The target is a DUF4174 domain-containing protein from Phaeodactylibacter luteus.

Target sequence: MQRKHCHTKATSMKYLLLSACSFLCGVAVWAQPLRAHLWESRPLILAANRADAPTLQGQLAILTQHQGEVTARDLVVYQIFPEYGLSPSGQELTPQQHAGLLKAYGPFSADQLTVVLIGKDGTVKLRQEGLVAHEALWGLIDGMPMRKIEMQREKKRHGAPGQYSGKSEQF

Starting minibinder sequence: QGGDQTSIEAYFTEDQLKIFREAKRLALKETEEDYKKALELLEKIKDENPFADYLYDYVERKLKEVQQ

Here is the predicted structure of the unmutated complex.
Amino acid sequence: MQRKHCHTKATSMKYLLLSACSFLCGVAVWAQPLRAHLWESRPLILAANRADAPTLQGQLAILTQHQGEVTARDLVVYQIFPEYGLSPSGQELTPQQHAGLLKAYGPFSADQLTVVLIGKDGTVKLRQEGLVAHEALWGLIDGMPMRKIEMQREKKRHGAPGQYSGKSEQF
Amino acid sequence: QGGDQTSIEAYFTEDQLKIFREAKRLALKETEEDYKKALELLEKIKDENPFADYLYDYVERKLKEVQQ
């Protein structure tokens, strides 16, 4: 005799495994903002306690000063705070998007900048507390398989402009 | 910033990009059947585009993993 009367408990347990958080059926959805970036862009998550944190502002200034190299590497910057987040366009993330990024990549430091670099393949390539020098970011990215293809293609079109300074050119 | 677009979009025709993004959508479902469909799509463009060829190799590895 089959125990077709097996129980709602199995459902509960699968439910709990799926939701290390309280947003059960939405857990996979919480990663959705970054799914569009797979194979197209490299998300850089900057997590801080406040938007005006000096280390966050320092990291943003570094990226602004090197905007050409950021764009060339398809870096897209997310800012994540305890109660909200900002997309690369500066729009506030929905609560679901924000909670999903916290769940996927948190917990974050309460008092330091956390920098997370995600490759075009969706895997974490760097997680560091504190500022990351642009040379370290470029060196890491330029070793990735898709980045090597991009650089070869760019050389064929018109080579890199003269201002690109790779990791071998450290101050 | 002479080359505004260094994104993957600069390396595809419009039709290739549609095929690439549909293959990506299918591969993200992570099922054997959808991986097979993604490979069929990528086969149409992989010889002409190294990014599509790279994604093809990725999906092929994932398909083998789920078939084991």

All structures and changes in binding described here are computed predictions, not laboratory measurements.

## Variant 1: P50→I

Problem: Binder P50, in helix 3, rests against target I149. How does P50→I compare with the starting design, the first parent?

Solution: The variant is a poorer predicted binder and is dropped. It cannot be placed reliably on the target. Proline's rigid ring may help shape the start of this helix.

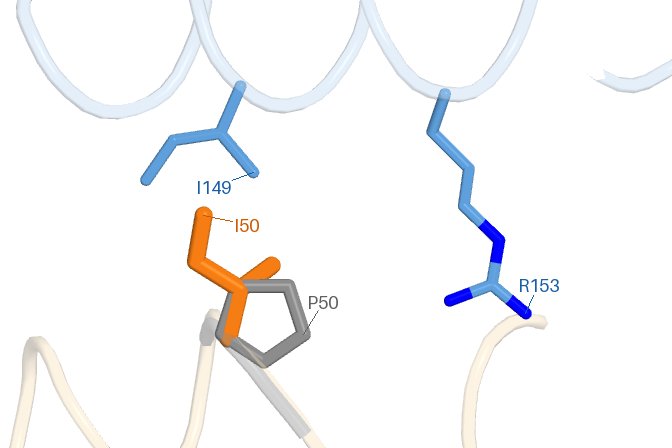
P50→I overlaid on the parent's pose near target I149 and R153, with the old side chain gray, the new one orange and target residues blue. Here and below, any dashes link polar atoms that lie close in one sampled model; some don't hold up in repeat predictions, and the text doesn't count them.

## Variant 2: F51→Y

Problem: Binder F51, in helix 3, lies against target M146 and E150. What does adding a hydroxyl through F51→Y do?

Solution: This is a far better predicted binder and becomes the parent. In a shifted pose, Y51 keeps target M146, meets E40 and hydrogen-bonds to D74, while binder D4, S7 and A10 gain contacts. Tyrosine probably suits a site where nonpolar surface borders polar groups.

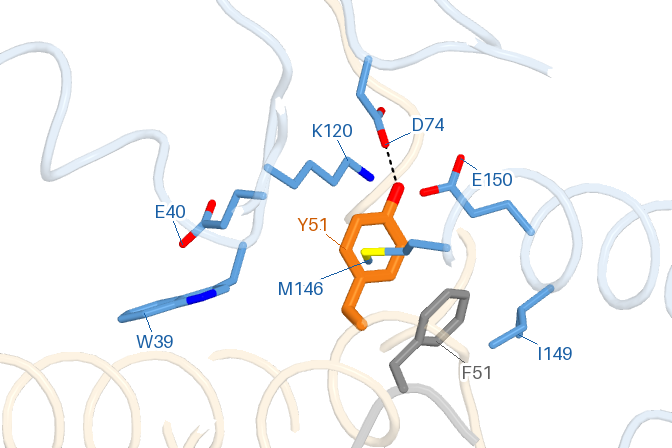
F51→Y with target E40, D74, M146 and E150.

## Variant 3: L55→F

Problem: Binder L55, in helix 3, touches target W39. How does the aromatic substitution L55→F fare?

Solution: It gives a poorer predicted binder, so leucine stays. F55 still meets target W39, but the binder moves and its F20 loses target E40. The larger ring may fit awkwardly beside the tryptophan.

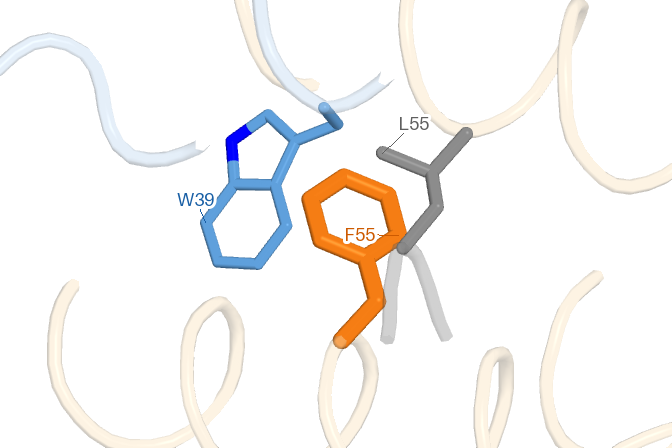
L55→F beside target W39.

## Variant 4: N49→Q

Problem: Binder loop residue N49 only grazes target R153. What follows from lengthening it with N49→Q?

Solution: The result is a poorer predicted binder, and the parent stands. Q49 is just as peripheral, yet the pose moves and contacts are exchanged elsewhere. Asparagine may support the turn into helix 3.

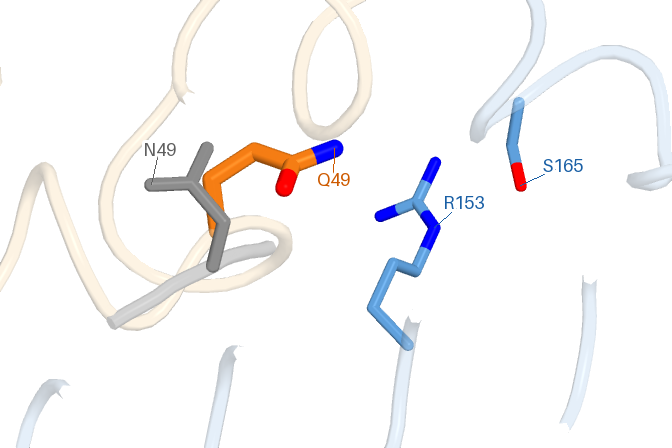
N49→Q near target R153 and S165, with the parent overlaid on the new pose.

## Variant 5: I8→L

Problem: I8, in the binder's N-terminal loop, leans on target E40. Does the isomer swap I8→L matter?

Solution: A far poorer predicted binder results and is discarded. L8 retains target E40, but the pose shifts, and binder D4, S7 and A10 lose their links to target P88, T71 and R157. Isoleucine's branching near the backbone may steady this loop.

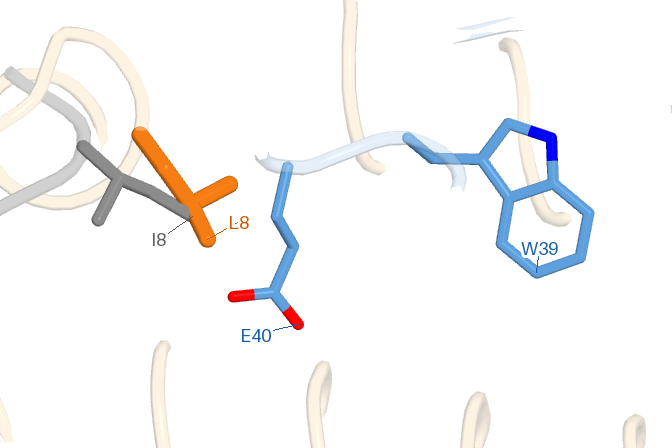
I8→L with target W39 and E40.

## Variant 6: S7→E

Problem: Binder loop residue S7 hydrogen-bonds to the backbone of target T71 and, through its own backbone, to target D74. What happens with S7→E?

Solution: The variant is a far poorer predicted binder and is set aside. No dependable binding position emerges. A longer, negative side chain is plausibly repelled by target D74.

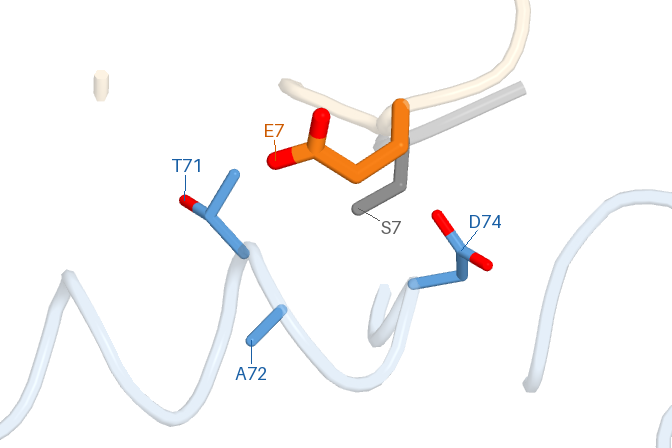
S7→E near target T71, A72 and D74.

## Variant 7: E48→Q

Problem: The backbone of binder loop residue E48 hydrogen-bonds to target R153. What is the effect of removing its charge with E48→Q?

Solution: This makes a far poorer predicted binder, so glutamate remains. Q48 hardly reaches target R153, and several of the binder's N-terminal contacts disappear. The negative charge may help draw the arginine close.

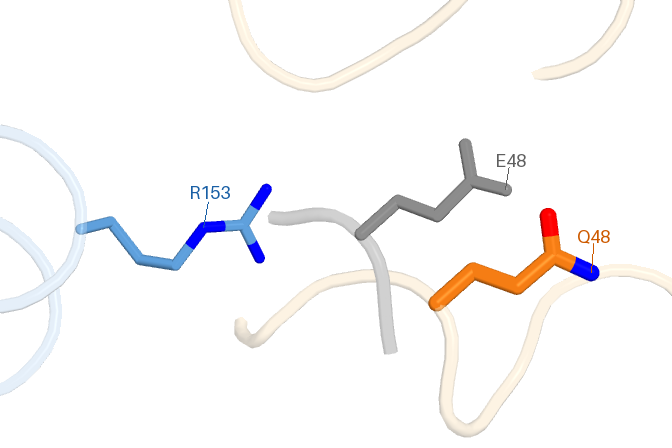
E48→Q beside target R153.

## Variant 8: P50→L

Problem: In the current parent, binder P50 contacts target I149, E150 and R153. How does P50→L compare?

Solution: It is a far poorer predicted binder and is not kept. The pose shifts, and L50 touches target E150 and R153 but loses I149. As with isoleucine, a larger hydrophobic side chain seems not to replace proline's compact shape and backbone restraint.

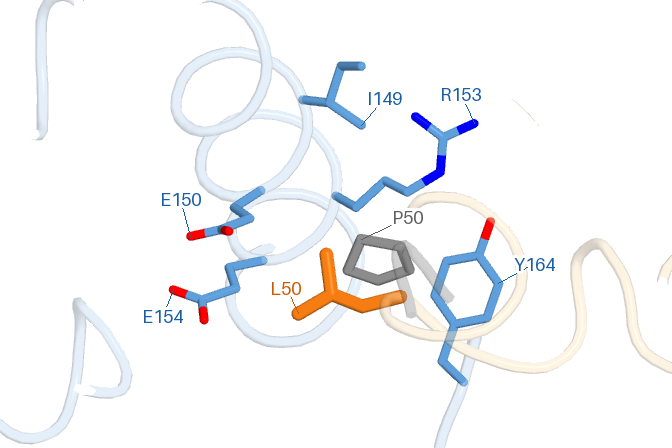
P50→L with target I149, E150 and R153.

## Variant 9: D47→N

Problem: Binder loop residue D47 has no consistent contact with the target. What comes of neutralizing it with D47→N?

Solution: The variant is a better predicted binder and takes over as parent. N47 has no lasting contact either, and binder E48 loses its backbone hydrogen bond to target R153. The contacts do not explain the gain.

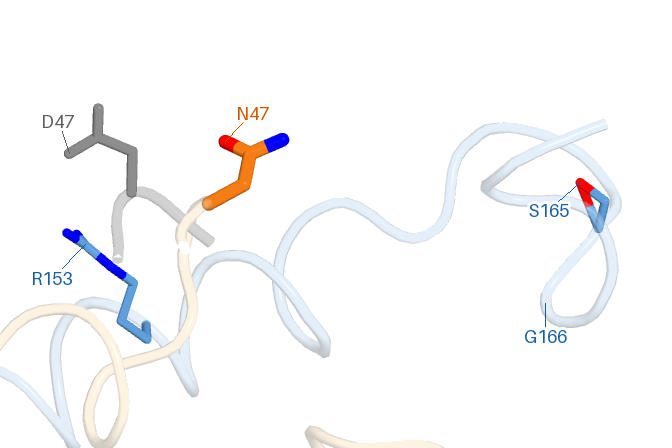
D47→N near target R153, S165 and G166.

## Variant 10: L55→I

Problem: Binder L55 still sits against target W39. What does moving its branch point through L55→I do?

Solution: A better predicted binder emerges and is the new parent. I55 keeps target W39 as the pose adjusts. Binder F20 gains target W39, K24 gains A36, and A10's backbone bonds to R153, while binder D4 and T6 lose contacts. Isoleucine's shape may let helices 1 and 3 settle around the tryptophan better than leucine or phenylalanine allows.

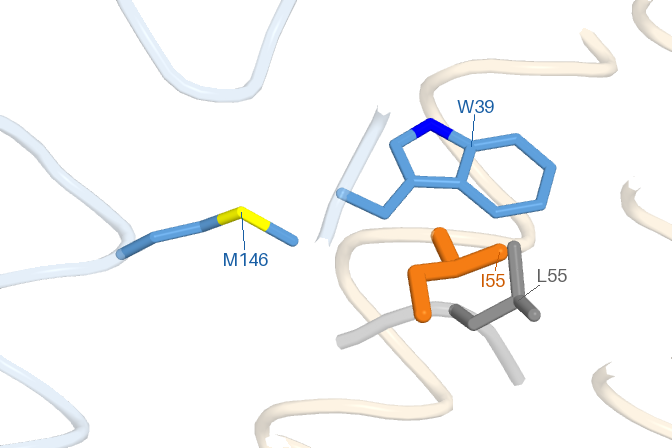
L55→I with target W39 and M146.

## Variant 11: Y58→K

Problem: Binder Y58, in helix 3, covers parts of target L38, W39 and D121. How does the charged substitution Y58→K fare?

Solution: It yields a far poorer predicted binder, and tyrosine stays. The binder adopts a different pose, where K58 touches target W39, hydrogen-bonds to its backbone and forms a salt bridge with E40. These polar links apparently cannot replace the ring's broad packing.

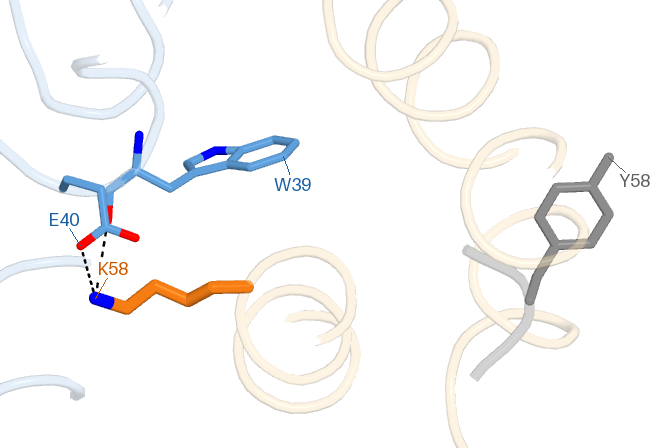
Y58→K near target W39 and E40, with the parent overlaid on the new pose.

## Variant 12: V59→W

Problem: Binder V59, in helix 3, also contacts target W39. What does the much larger side chain of V59→W do?

Solution: The variant is a far poorer predicted binder and is dropped. W59 meets target W39, and so now does binder Y54, but binder F20 loses target E40 and K24 loses packing with A36 and W39. The bulk probably displaces helix 1 from its partners.

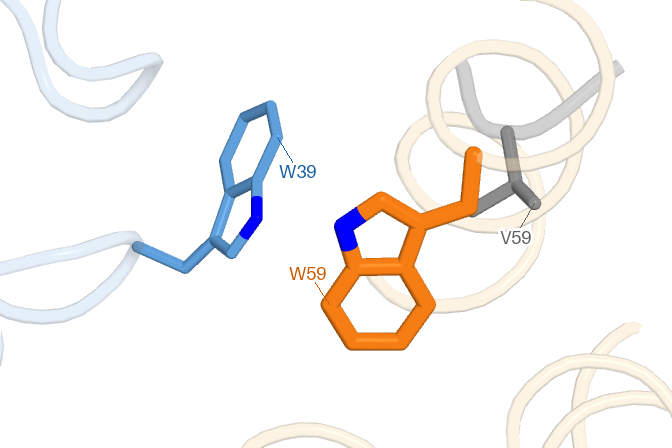
V59→W beside target W39.

## Variant 13: Y51→V

Problem: Binder Y51 now hydrogen-bonds to target K120 and the W39 backbone, and lies against M146 and I149. What follows from Y51→V?

Solution: This is a poorer predicted binder, so the parent is unchanged. In a shifted pose, V51 keeps only target M146. Valine lacks the ring's reach and, like the original phenylalanine, has no hydroxyl, which suggests that both features count.

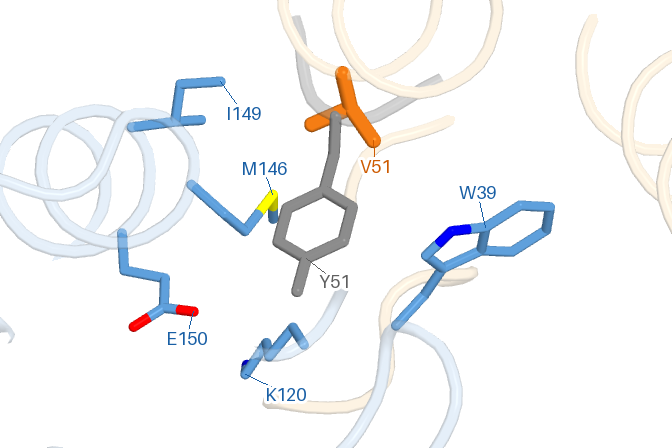
Y51→V with target W39, K120, M146 and I149.

## Variant 14: E30→Q

Problem: Binder loop residue E30 forms a salt bridge with target R35. How does the similarly sized, neutral substitution E30→Q compare?

Solution: It produces a far poorer predicted binder and is discarded. Its placement on the target is uncertain. Glutamine cannot form the salt bridge, which likely anchors this edge of the interface.

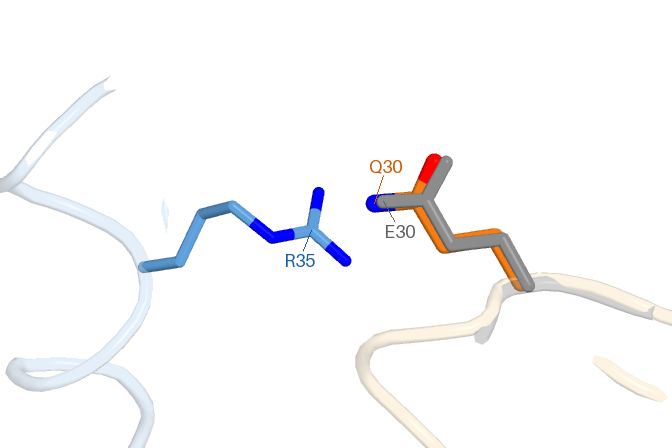
E30→Q overlaid on the parent's pose near target R35.

## Variant 15: A23→L

Problem: Binder A23, in helix 1, just brushes target W39. What happens when A23→L enlarges it?

Solution: The outcome is a far poorer predicted binder, and alanine is retained. No trustworthy pose is found. Leucine may crowd the binder's own helices or the space that receives target W39.

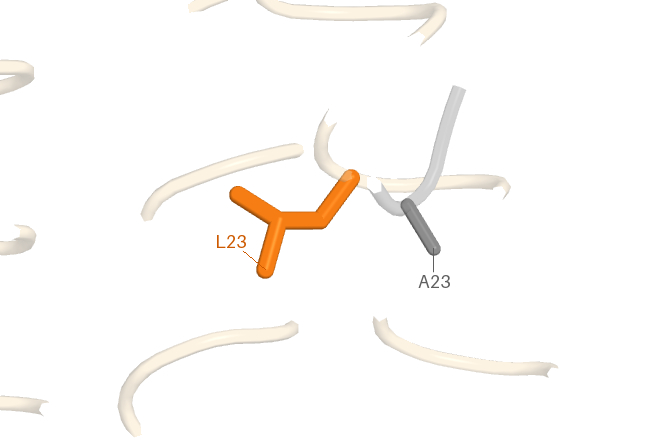
A23→L, with no target residue close enough to be drawn.

## Variant 16: I55→A

Problem: Binder I55 rests on target W39. What is the effect of trimming it with I55→A?

Solution: The variant is a poorer predicted binder, so isoleucine stays. A55 still touches target W39, but the pose shifts, breaking binder E30's salt bridge with target R35 and K24's packing with A36. With phenylalanine apparently too large and alanine too small, this position seems to need a close fit.

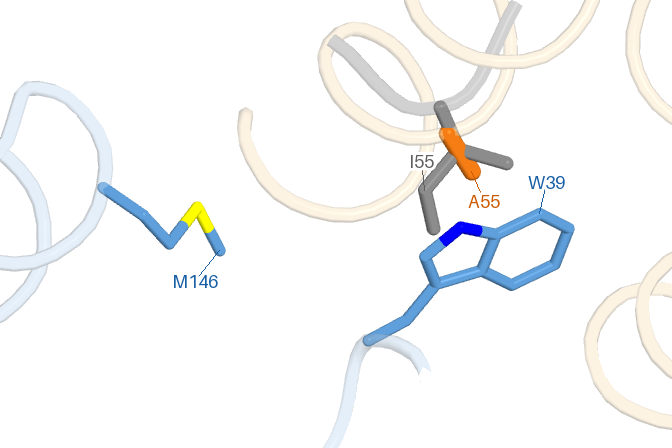
I55→A with target W39 and M146.

## Variant 17: A23→M

Problem: Binder A23 makes only marginal contact with target W39. How does the flexible, unbranched side chain of A23→M fare?

Solution: It too gives a far poorer predicted binder and is set aside. The complex has no reliable arrangement. Since leucine and methionine differ in shape but share this outcome, size is the likely obstacle.

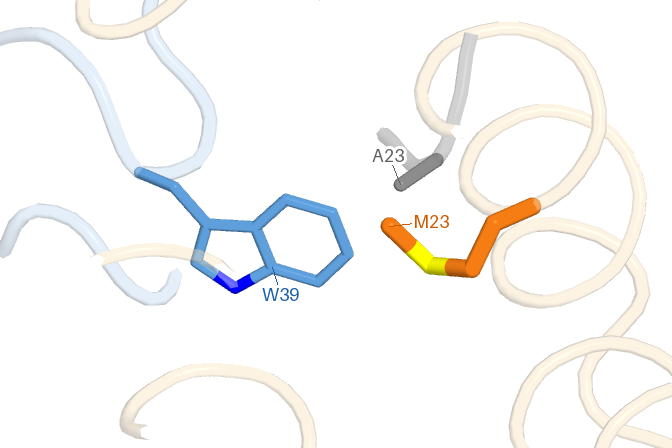
A23→M near target W39.

## Variant 18: K24→Q

Problem: Binder K24, in helix 1, lies along target A36, L38 and W39, hydrogen-bonds to the A36 and L38 backbones, and forms a salt bridge with E40. What does K24→Q do?

Solution: A far poorer predicted binder results, and lysine remains. Where it would bind is unclear. Glutamine can donate hydrogen bonds, but probably lacks the reach and charge for this network.

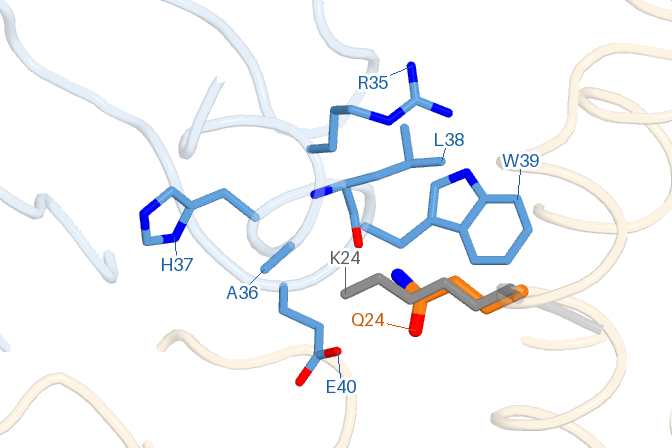
K24→Q overlaid on the parent's pose near target A36, L38, W39 and E40.

## Variant 19: K24→L

Problem: Binder K24 offers both a hydrocarbon stem to target W39 and a charged tip to E40. How does the purely nonpolar K24→L compare?

Solution: It is a far poorer predicted binder and is not kept. Again, no credible pose appears. Together with glutamine, this suggests that neither polarity nor hydrophobicity alone replaces a long, positive side chain.

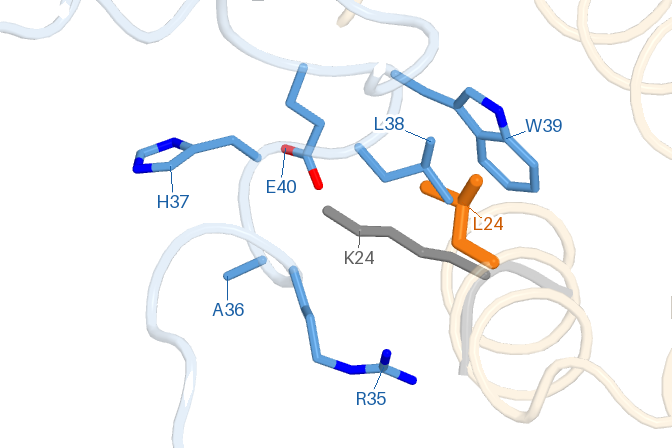
K24→L overlaid on the parent's pose near target A36, L38, W39 and E40.

## What the predictions favor

The best design is variant 10, carrying D47→N/F51→Y/L55→I. It is a far better predicted binder than the starting design, and its interface is modelled with confidence.

Final sequence: QGGDQTSIEAYFTEDQLKIFREAKRLALKETEEDYKKALELLEKIKNENPYADYIYDYVERKLKEVQQ

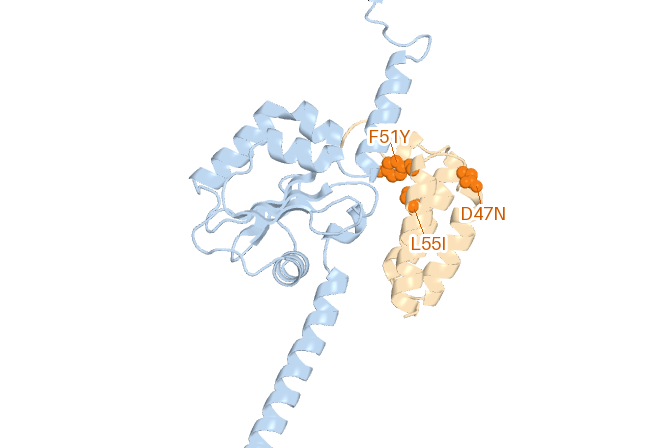
The final complex, with the target pale blue, the binder pale orange and side chains that differ from the start as orange spheres.

The predictions favor a close fit around target W39, supplied by binder F20, K24, A27, I55, Y58 and V59. Position 55 does best with isoleucine, 58 with its aromatic ring, and 59 with compact valine. Nearby position 23 should stay small.

On the target helix bearing M146 and I149, they favor proline at binder position 50 and tyrosine at 51, whose hydroxyl can reach polar partners. Binder Y11 and Y54 add further packing, though neither was varied.

Favored charges are binder K24 opposite target E40, and E30 opposite target R35. In the binder's loops, the preference is for S7, I8, N47, E48 and N49.

The changes to avoid are added bulk around target W39, an acid facing target D74, and loss of either salt bridge. Even conservative loop substitutions can sharply weaken predicted binding.